This target asks a binder to solve two problems at once. Its exposed strand edges offer backbone that a binder can pair with, but the side chains around them are mixed: a run of lysines (K134, K135, K136), arginines at R81, R98 and R128, acids at E102 and E103, and greasy or small residues such as F131, L137, A100 and C111. A good binder has to lay its strands along those edges while matching each side chain to whatever it faces.

The target is CcmA, a protein from Bacillota involved in determining cell shape. Everything below, structures and binding effects alike, was computed from predicted models; nothing was measured in a laboratory.

Target sequence: MLNRRKEGGINGPLTLIAHDVRFKGALHGKGSLRVDGDLEGEIDMDGDVVIGEGGKVNATVKSKNLTVAGSLKGKAVVHNRLQISATGRVEGDVQAGRLAVEEGGILLGQCSACPGKEEASTAEVLDRAAFAAKKKLGAVKDAQ

The starting binder is an 80-residue minibinder. In its model, strand 3 paired with target residues 129 to 137, strand 6 paired with residues 97 to 103, and strand 1 sat near C111.

Starting binder: SHSSRSYNEAYLPFKDGASIKLTLDKKKGEIIVDIEVDKNSPLYEELKNIEFKESYDPKTKTYTLSFQVGNLEIEYIAKQ

Modelled complex:
């Protein structure tokens, strides 16, 4: 029996919810989870979670790492890295150590650092400031 | 093509009365960063003085714009 190799950010034993599968319930465990079908409920994995392009998740998700290429509706608490891929859509509040958003990725909801010593905002505010910056991509001239 | 995503956007709203919009203009090779923040936000001074790090990975032809908001590290990833 061969050990699994890393494939696209999933390590260790893999649980798969395949296309055309509808799961309603809670998944708790260690290791990795890939969702290509529909999941409703709760995900609490001590490991990596990937929601594939065809995956539709309506759940509270807790994981070490999370990649969303499909649809996530609900709250996410990601202790290390949350990546929203170009096809990914997240609706709900997210907490992460690091948030990576590819061009085209959508977040509808608020983002913040993982729970810790954060203090709540007292945002009764009528007074906004705006700042703008333009960043030139210096190595765009690579000829291909 | 005109159907199009010549100006790809990412919108990042934060709990503390701040939001950041990132718009990629592939034709000009530019990322436009628009920041809105309430003046009473604990993030105000930080975002006023925000610093960006840029990197390019030629193997994947990927640009990454990195910055930090509070304790959250953020990467915006754009393919060439």
């Amino acid at each position: 029996m061969l050990n699994r190799r890393k494939e696209g950010g999933i390590n260790g034993p893999l649980t798969l919810i395949a296309h055309d599968v509808r799961f309603k319930g809670a998944l708790h465990g260690k290791g990795s989870l890939r969702v290509d079908g529909d999941l409703e409920g709760e995900i609490d994995m001590d490991g990596d979670v990937v929601i594939g392009e065809g995956g539709k998740v309506n759940a509270t998700v807790k994981s070490k790492n999370l990649t969303v290429a499909g649809s996530l509706k609900g709250k996410a608490v990601v202790h290390n890295r949350l990546q929203i891929s170009a096809t990914g859509r997240v609706e709900g509040d997210v907490q992460a150590g690091r948030l990576a958003v590819e061009e085209g990725g959508i977040l509808l909801g608020q983002c913040s650092a993982c729970p810790g010593k954060e203090e709540a905002s007292t945002a009764e505010v009528l007074d906004r400031a705006a700042f703008a910056a333009k960043k030139k991509l210096g190595a765009v001239k690579d000829a291909q | 093509s005109h159907s199009s995503r010549s100006y790809n956007e990412a919108y990042l709203p934060f709990k503390d009365g701040a939001s950041i919009k990132l718009t990629l203009d592939k034709k000009k090779g530019e990322i436009i960063v628009d920041i809105e923040v309430d003046k009473n936000s604990p993030l105000y001074e930080e975002l006023k003085n925000i610093e960006f790090k840029e990197s390019y990975d030629p193997k994947t032809k990927t640009y990454t714009l990195s910055f930090q908001v509070g304790n959250l590290e953020i990467e915006y990833i754009a393919k060439q």

Each edit below was made on the best design so far, called the current lead.

## N8->S

N8 sits on the binder's strand 1, where it only grazed the target's E103 and G104. The edit swapped its amide side chain for serine's smaller hydroxyl.

Let's talk about N8->S: it was predicted to help binding, by a plain margin, and it became the current lead. S8 made the same light contact with E103 and G104 as before, so the contacts don't explain the gain.

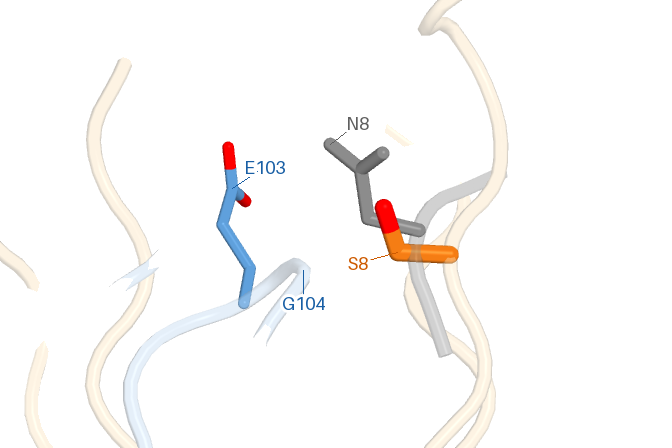
N8->S on the binder, old side chain in gray and new one in orange, with the target's E103 and G104 in blue. These views use one predicted model apiece and draw its polar contacts as dashes; the description keeps to bonds found in a majority of the models.

## I31->D

I31 lies in the middle of strand 3. Its backbone hydrogen-bonded with the backbone of the target's K135, and its side chain packed against L137. The edit put a short, negatively charged side chain there.

With I31->D applied, contact with the target was expected to weaken, and by a large amount, so the lead stayed as it was. The binder shifted in the model, and D31 held no steady contact. Neighbors G29 and V33 also lost their backbone pairing with L137 and A133. A likely reason is that a charged aspartate is a poor partner for greasy L137.

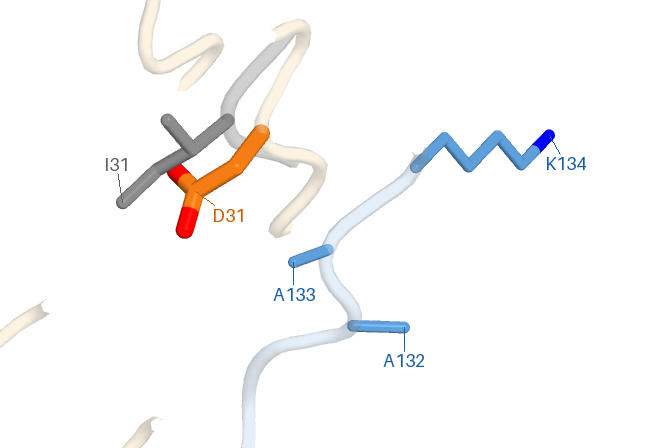
I31->D on the binder, shown with the target's A132, A133 and K134.

## F14->Y, K26->R and Y76->K

This design carried three edits. F14 on strand 1 packed on the target's C111. K26, in a loop, formed a salt bridge with E103. Y76 on strand 6 packed on V101 and E103.

For this variant, we'd expect binding to be far weaker than the current lead's, and it was not kept. The model gave no trustworthy placement for any of the three new side chains. Because the edits came together, the loss can't be assigned to one of them.

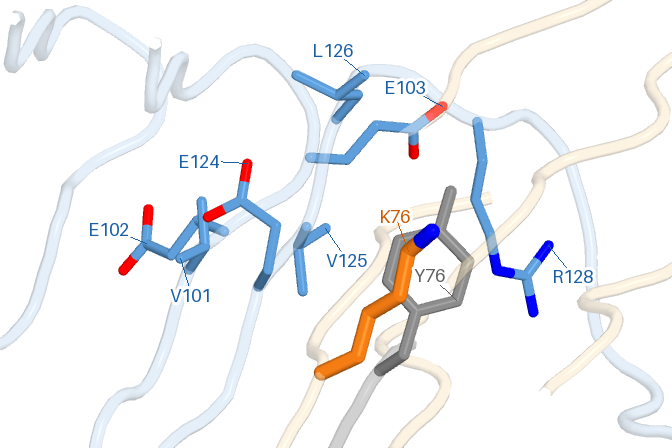
Y76->K on the binder, with the target's V101, E102, E103, E124, V125, L126 and R128.

## F52->Q

F52 sits in a loop, its aromatic ring resting against the target's K135. Glutamine is polar and has no ring.

Bearing the F52->Q substitution, the binder was predicted to bind the target much less strongly, and the lead was unchanged. Q52 still lay against K135. Elsewhere, S8 picked up a hydrogen bond to E103 and D38 a salt bridge with R128, while E75 no longer packed on R98. Those gains evidently didn't compensate in the prediction; the loss of phenylalanine's nonpolar ring is a plausible cause.

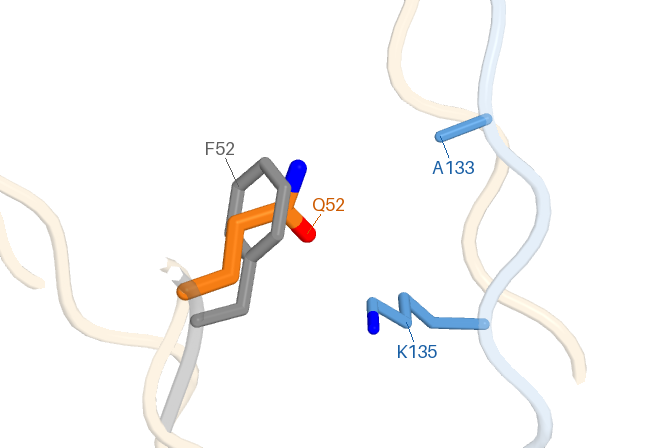
F52->Q on the binder, with the target's A133 and K135.

## F14->W

Back to F14, this time on its own. In the current lead it packed on the target's C111, and the edit replaced its ring with tryptophan's larger one.

Here the computed verdict was a large loss, and the design was set aside. W14 still packed on C111, but L72 on strand 6 moved off C111 and onto G97, and E75 lost its packing on R98. The bigger ring may simply have crowded this spot.

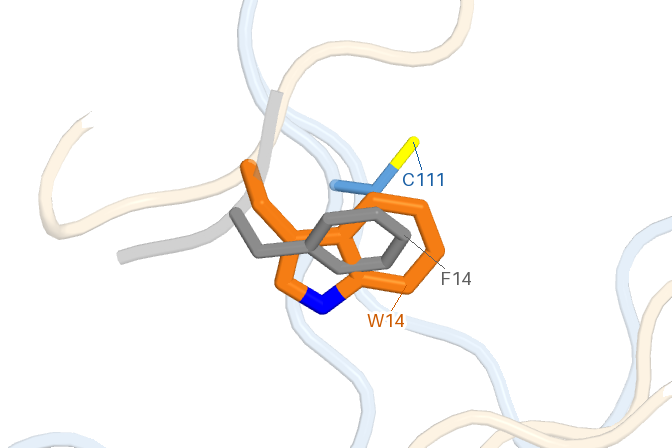
F14->W on the binder, with the target's C111.

## L47->Q

L47 is on helix 2, where it made only slight contact with the target's F131. The edit kept a side chain of moderate size but made it polar.

Binding to the target was predicted to be diminished by L47->Q, a plain loss rather than a large one, so the lead held. Q47 actually packed more closely on F131, yet I35 and V37 both gave up their own packing on that ring. Trading nonpolar partners for a polar one probably suits a phenylalanine less well.

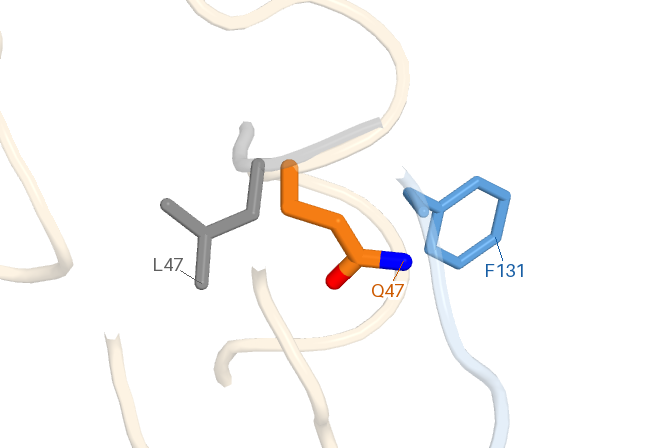
L47->Q on the binder, with the target's F131.

## I31->E, E73->R and I74->K

Three edits again. I31 on strand 3 paired with K135 and packed on L137. On strand 6, E73 paired with the backbone of G97 and L99 and formed a salt bridge with R98, while I74 only brushed L99.

Scored together, these edits came out as a large predicted loss, and the lead stayed put. None of the new side chains had a dependable position in the model. R73 would have brought a positive charge toward R98, which may have contributed, but nothing here separates the three.

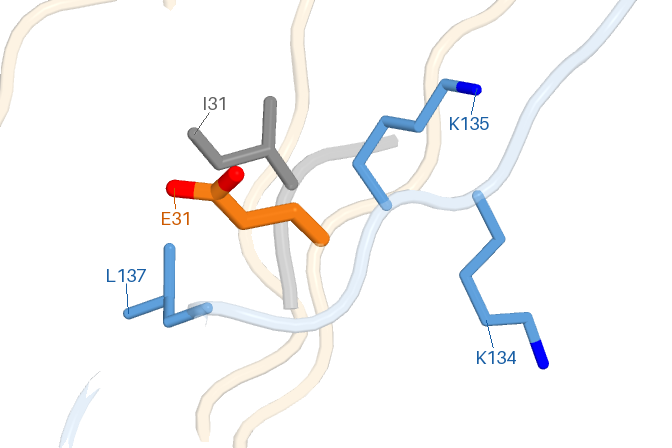
I31->E on the binder, with the target's K134, K135 and L137.

## Y76->F

Y76 on strand 6 packed on the target's V101 and E103. This edit removed only the tyrosine's hydroxyl group and kept the ring.

When Y76->F was applied, contact with the target was predicted to weaken, plainly though not drastically, and the edit was dropped. F76 kept its packing on E103 but lost V101. The missing hydroxyl is the likely cause, since a polar group suits a place beside a charged glutamate.

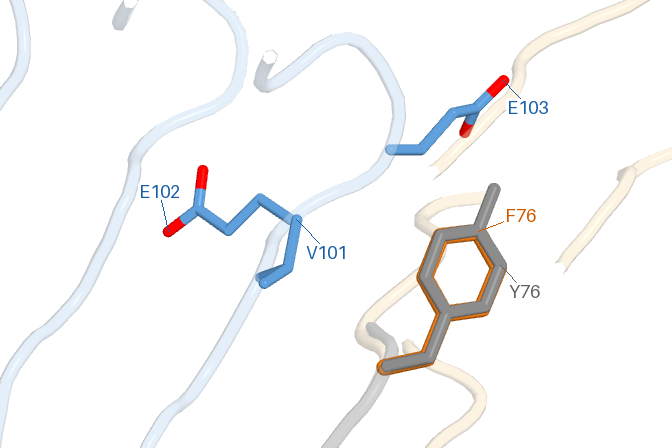
Y76->F on the binder, with the target's V101, E102 and E103.

## E30->D

E30, on strand 3, packed on the target's K134. Aspartate carries the same negative charge on a shorter side chain.

For the E30->D variant, we'd expect binding to be about on par with the current lead's, so the lead was not replaced. D30 packed on both K134 and K136 and formed salt bridges with both. Keeping the negative charge among these lysines is probably what mattered, though the added salt bridges brought no predicted gain.

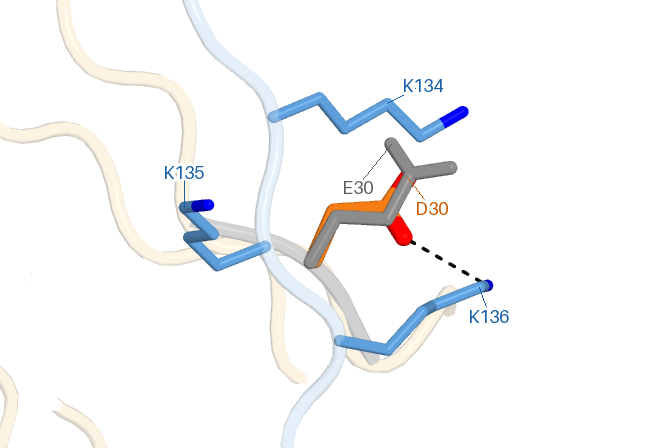
E30->D on the binder, with the target's K134, K135 and K136.

## E30->K

The same position, with the charge reversed. E30 packed on the target's K134, and the edit put a lysine in its place.

Bearing E30->K, the binder was predicted to bind far less strongly, and the lead carried on without it. The modelled pose shifted, K30 found no steady contact, and the backbone pairing of G29 with L137 and of I31 with K135 was lost. Repulsion between like charges is the natural inference.

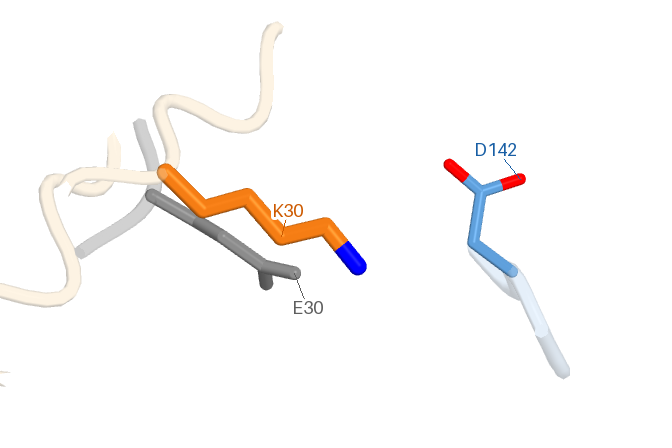
E30->K on the binder, with the target's D142.

## F14->G

F14 packed on the target's C111. Glycine strips the side chain away entirely.

Let's talk about F14->G: it was predicted to hurt binding badly, and F14 stayed in the lead. The model offered no reliable position for G14. With no side chain, glycine can't fill the space that the ring occupied, which probably accounts for much of the loss.

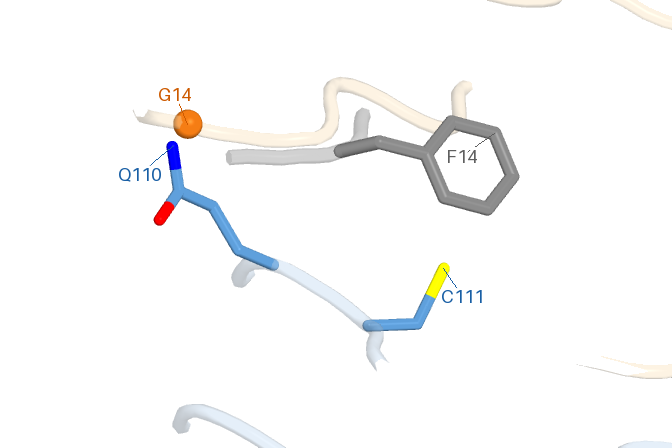
F14->G on the binder, with the target's Q110 and C111.

## E54->V

E54 is on strand 4, where it lightly touched the target's K135 and K136. Valine is smaller, uncharged and greasy.

Binding was predicted to be essentially unaffected by E54->V, and the lead remained as it was. V54 packed on K135, as did I31, but F52 and L65 let go of that same lysine. The contacts look like an exchange among neighbors, which fits a flat result.

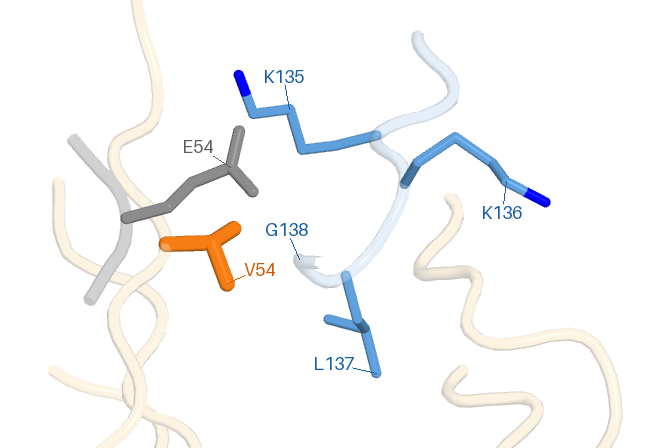
E54->V on the binder, with the target's K135, K136, L137 and G138.

## P13->I, I32->S and E54->Y

This design changed three places. P13 on strand 1 packed on the target's Q110 and paired with the backbone of C111. I32 on strand 3 skimmed A133 and K134, and E54 on strand 4 skimmed K135 and K136.

The computed verdict was a large loss, so none of the three was carried forward. The new side chains could not be placed with confidence, and nothing in the model shows which edit was responsible.

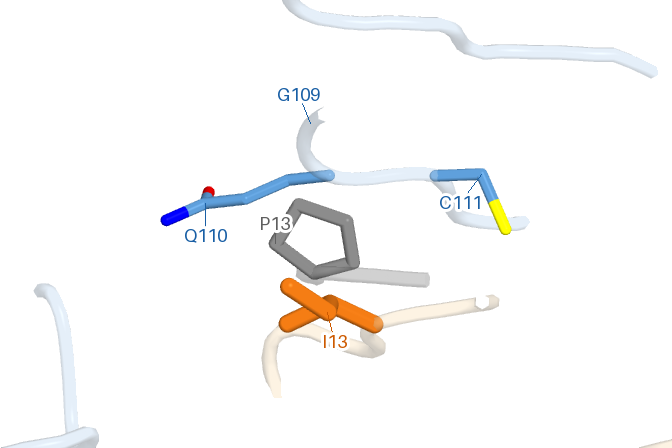
P13->I on the binder, with the target's G109, Q110 and C111.

## K79->Y

K79 sits near the end of strand 6, just touching the target's E103. The edit exchanged a flexible charged chain for a large aromatic one.

When K79->Y was applied, contact with the target was expected to strengthen, by a plain margin, and this design became the current lead, carrying the earlier N8->S as well. Y79 packed on E103, and its backbone formed a hydrogen bond there too. The larger aromatic surface probably gave this strand end a firmer hold.

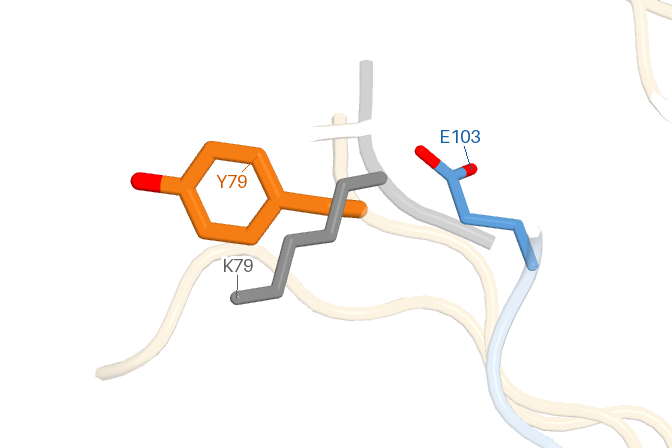
K79->Y on the binder, with the target's E103.

## H2->N, E73->T and E75->Y

Three edits once more. H2 on helix 1 grazed the target's A86. E73 and E75 both lie on strand 6: E73 formed a salt bridge with R98, and E75 formed salt bridges with R81 and R98 and packed on R98 and A100. Both also paired with the target's backbone.

For this variant, we'd expect binding to be stronger than the current lead's, by a plain margin, and all three edits were kept. T73 and Y75 preserved the backbone pairing, and Y75 still packed on R98 and A100. The salt bridges at both positions were gone, but K15 gained one with D93. Tyrosine's broad ring may suit the R98 and A100 surface, though the gain belongs to the trio.

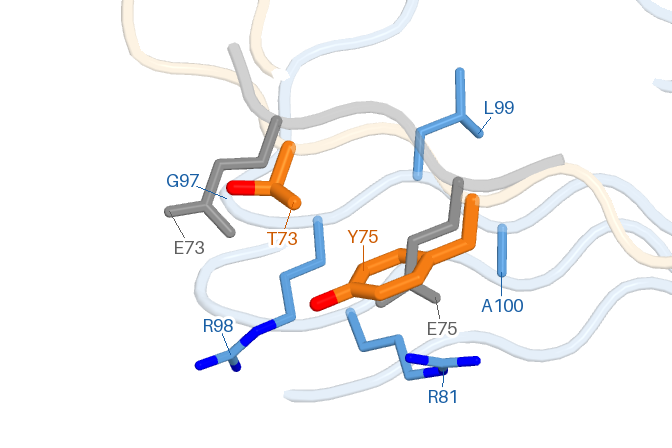
E73->T and E75->Y on the binder, with the target's R81, G97, R98, L99 and A100.

## I77->H

I77, also on strand 6, paired with the backbone of the target's V101 and E103 and packed on E102. Histidine is a more polar, ring-shaped replacement.

Binding was predicted to be strongly diminished by I77->H, so the lead was left alone. H77 kept every one of those contacts, while D38, far away in the binder's sequence, lost its packing and salt bridge with R128. That change alone doesn't clearly explain so large a drop.

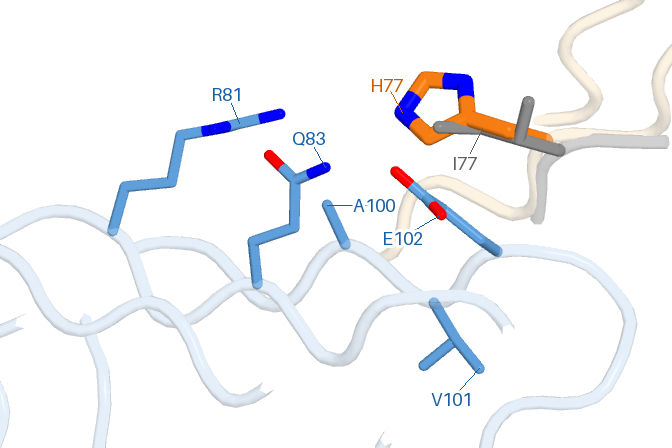
I77->H on the binder, with the target's R81, Q83, A100, V101 and E102.

## The final design

The best design overall was the one that combined N8->S, K79->Y, H2->N, E73->T and E75->Y. It was predicted to bind far more strongly than the starting binder, with a confidently modelled interface.

Final binder: SNSSRSYSEAYLPFKDGASIKLTLDKKKGEIIVDIEVDKNSPLYEELKNIEFKESYDPKTKTYTLSFQVGNLTIYYIAYQ

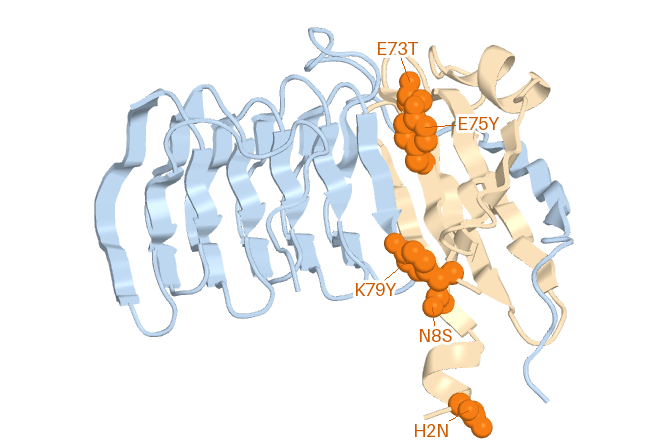
The whole final complex, target in pale blue and binder in pale orange, with the side chains that differ from the start as orange spheres.

## What this target wants from a binder

The predictions favor a binder that keeps two strands paired with the target's edges: strand 3 along residues 129 to 137, and strand 6 along 97 to 103.

On strand 3, position 31 favors a greasy side chain facing L137; aspartate there was costly, and glutamate appeared only in a losing trio. Position 30 wants a negative charge near K134 and K136. Glutamate and aspartate were nearly interchangeable, while lysine was heavily penalized.

Position 14, near C111, favors phenylalanine: both tryptophan and glycine fared far worse, and tyrosine was tried only within a losing trio. Phenylalanine at 52 and leucine at 47 were each preferred to glutamine. Position 54 is more forgiving, with glutamate and valine about equal.

On strand 6, tyrosine was favored over phenylalanine at 76 and over lysine at 79, both close to E103, and isoleucine over histidine at 77. Threonine at 73 and tyrosine at 75 look compatible with the site, but they were tested together with H2->N, so their separate worth is unknown.

The things to avoid, as the predictions have it, are positive charge beside the lysines, a charge where L137 needs a greasy partner, and a much larger or smaller side chain at position 14.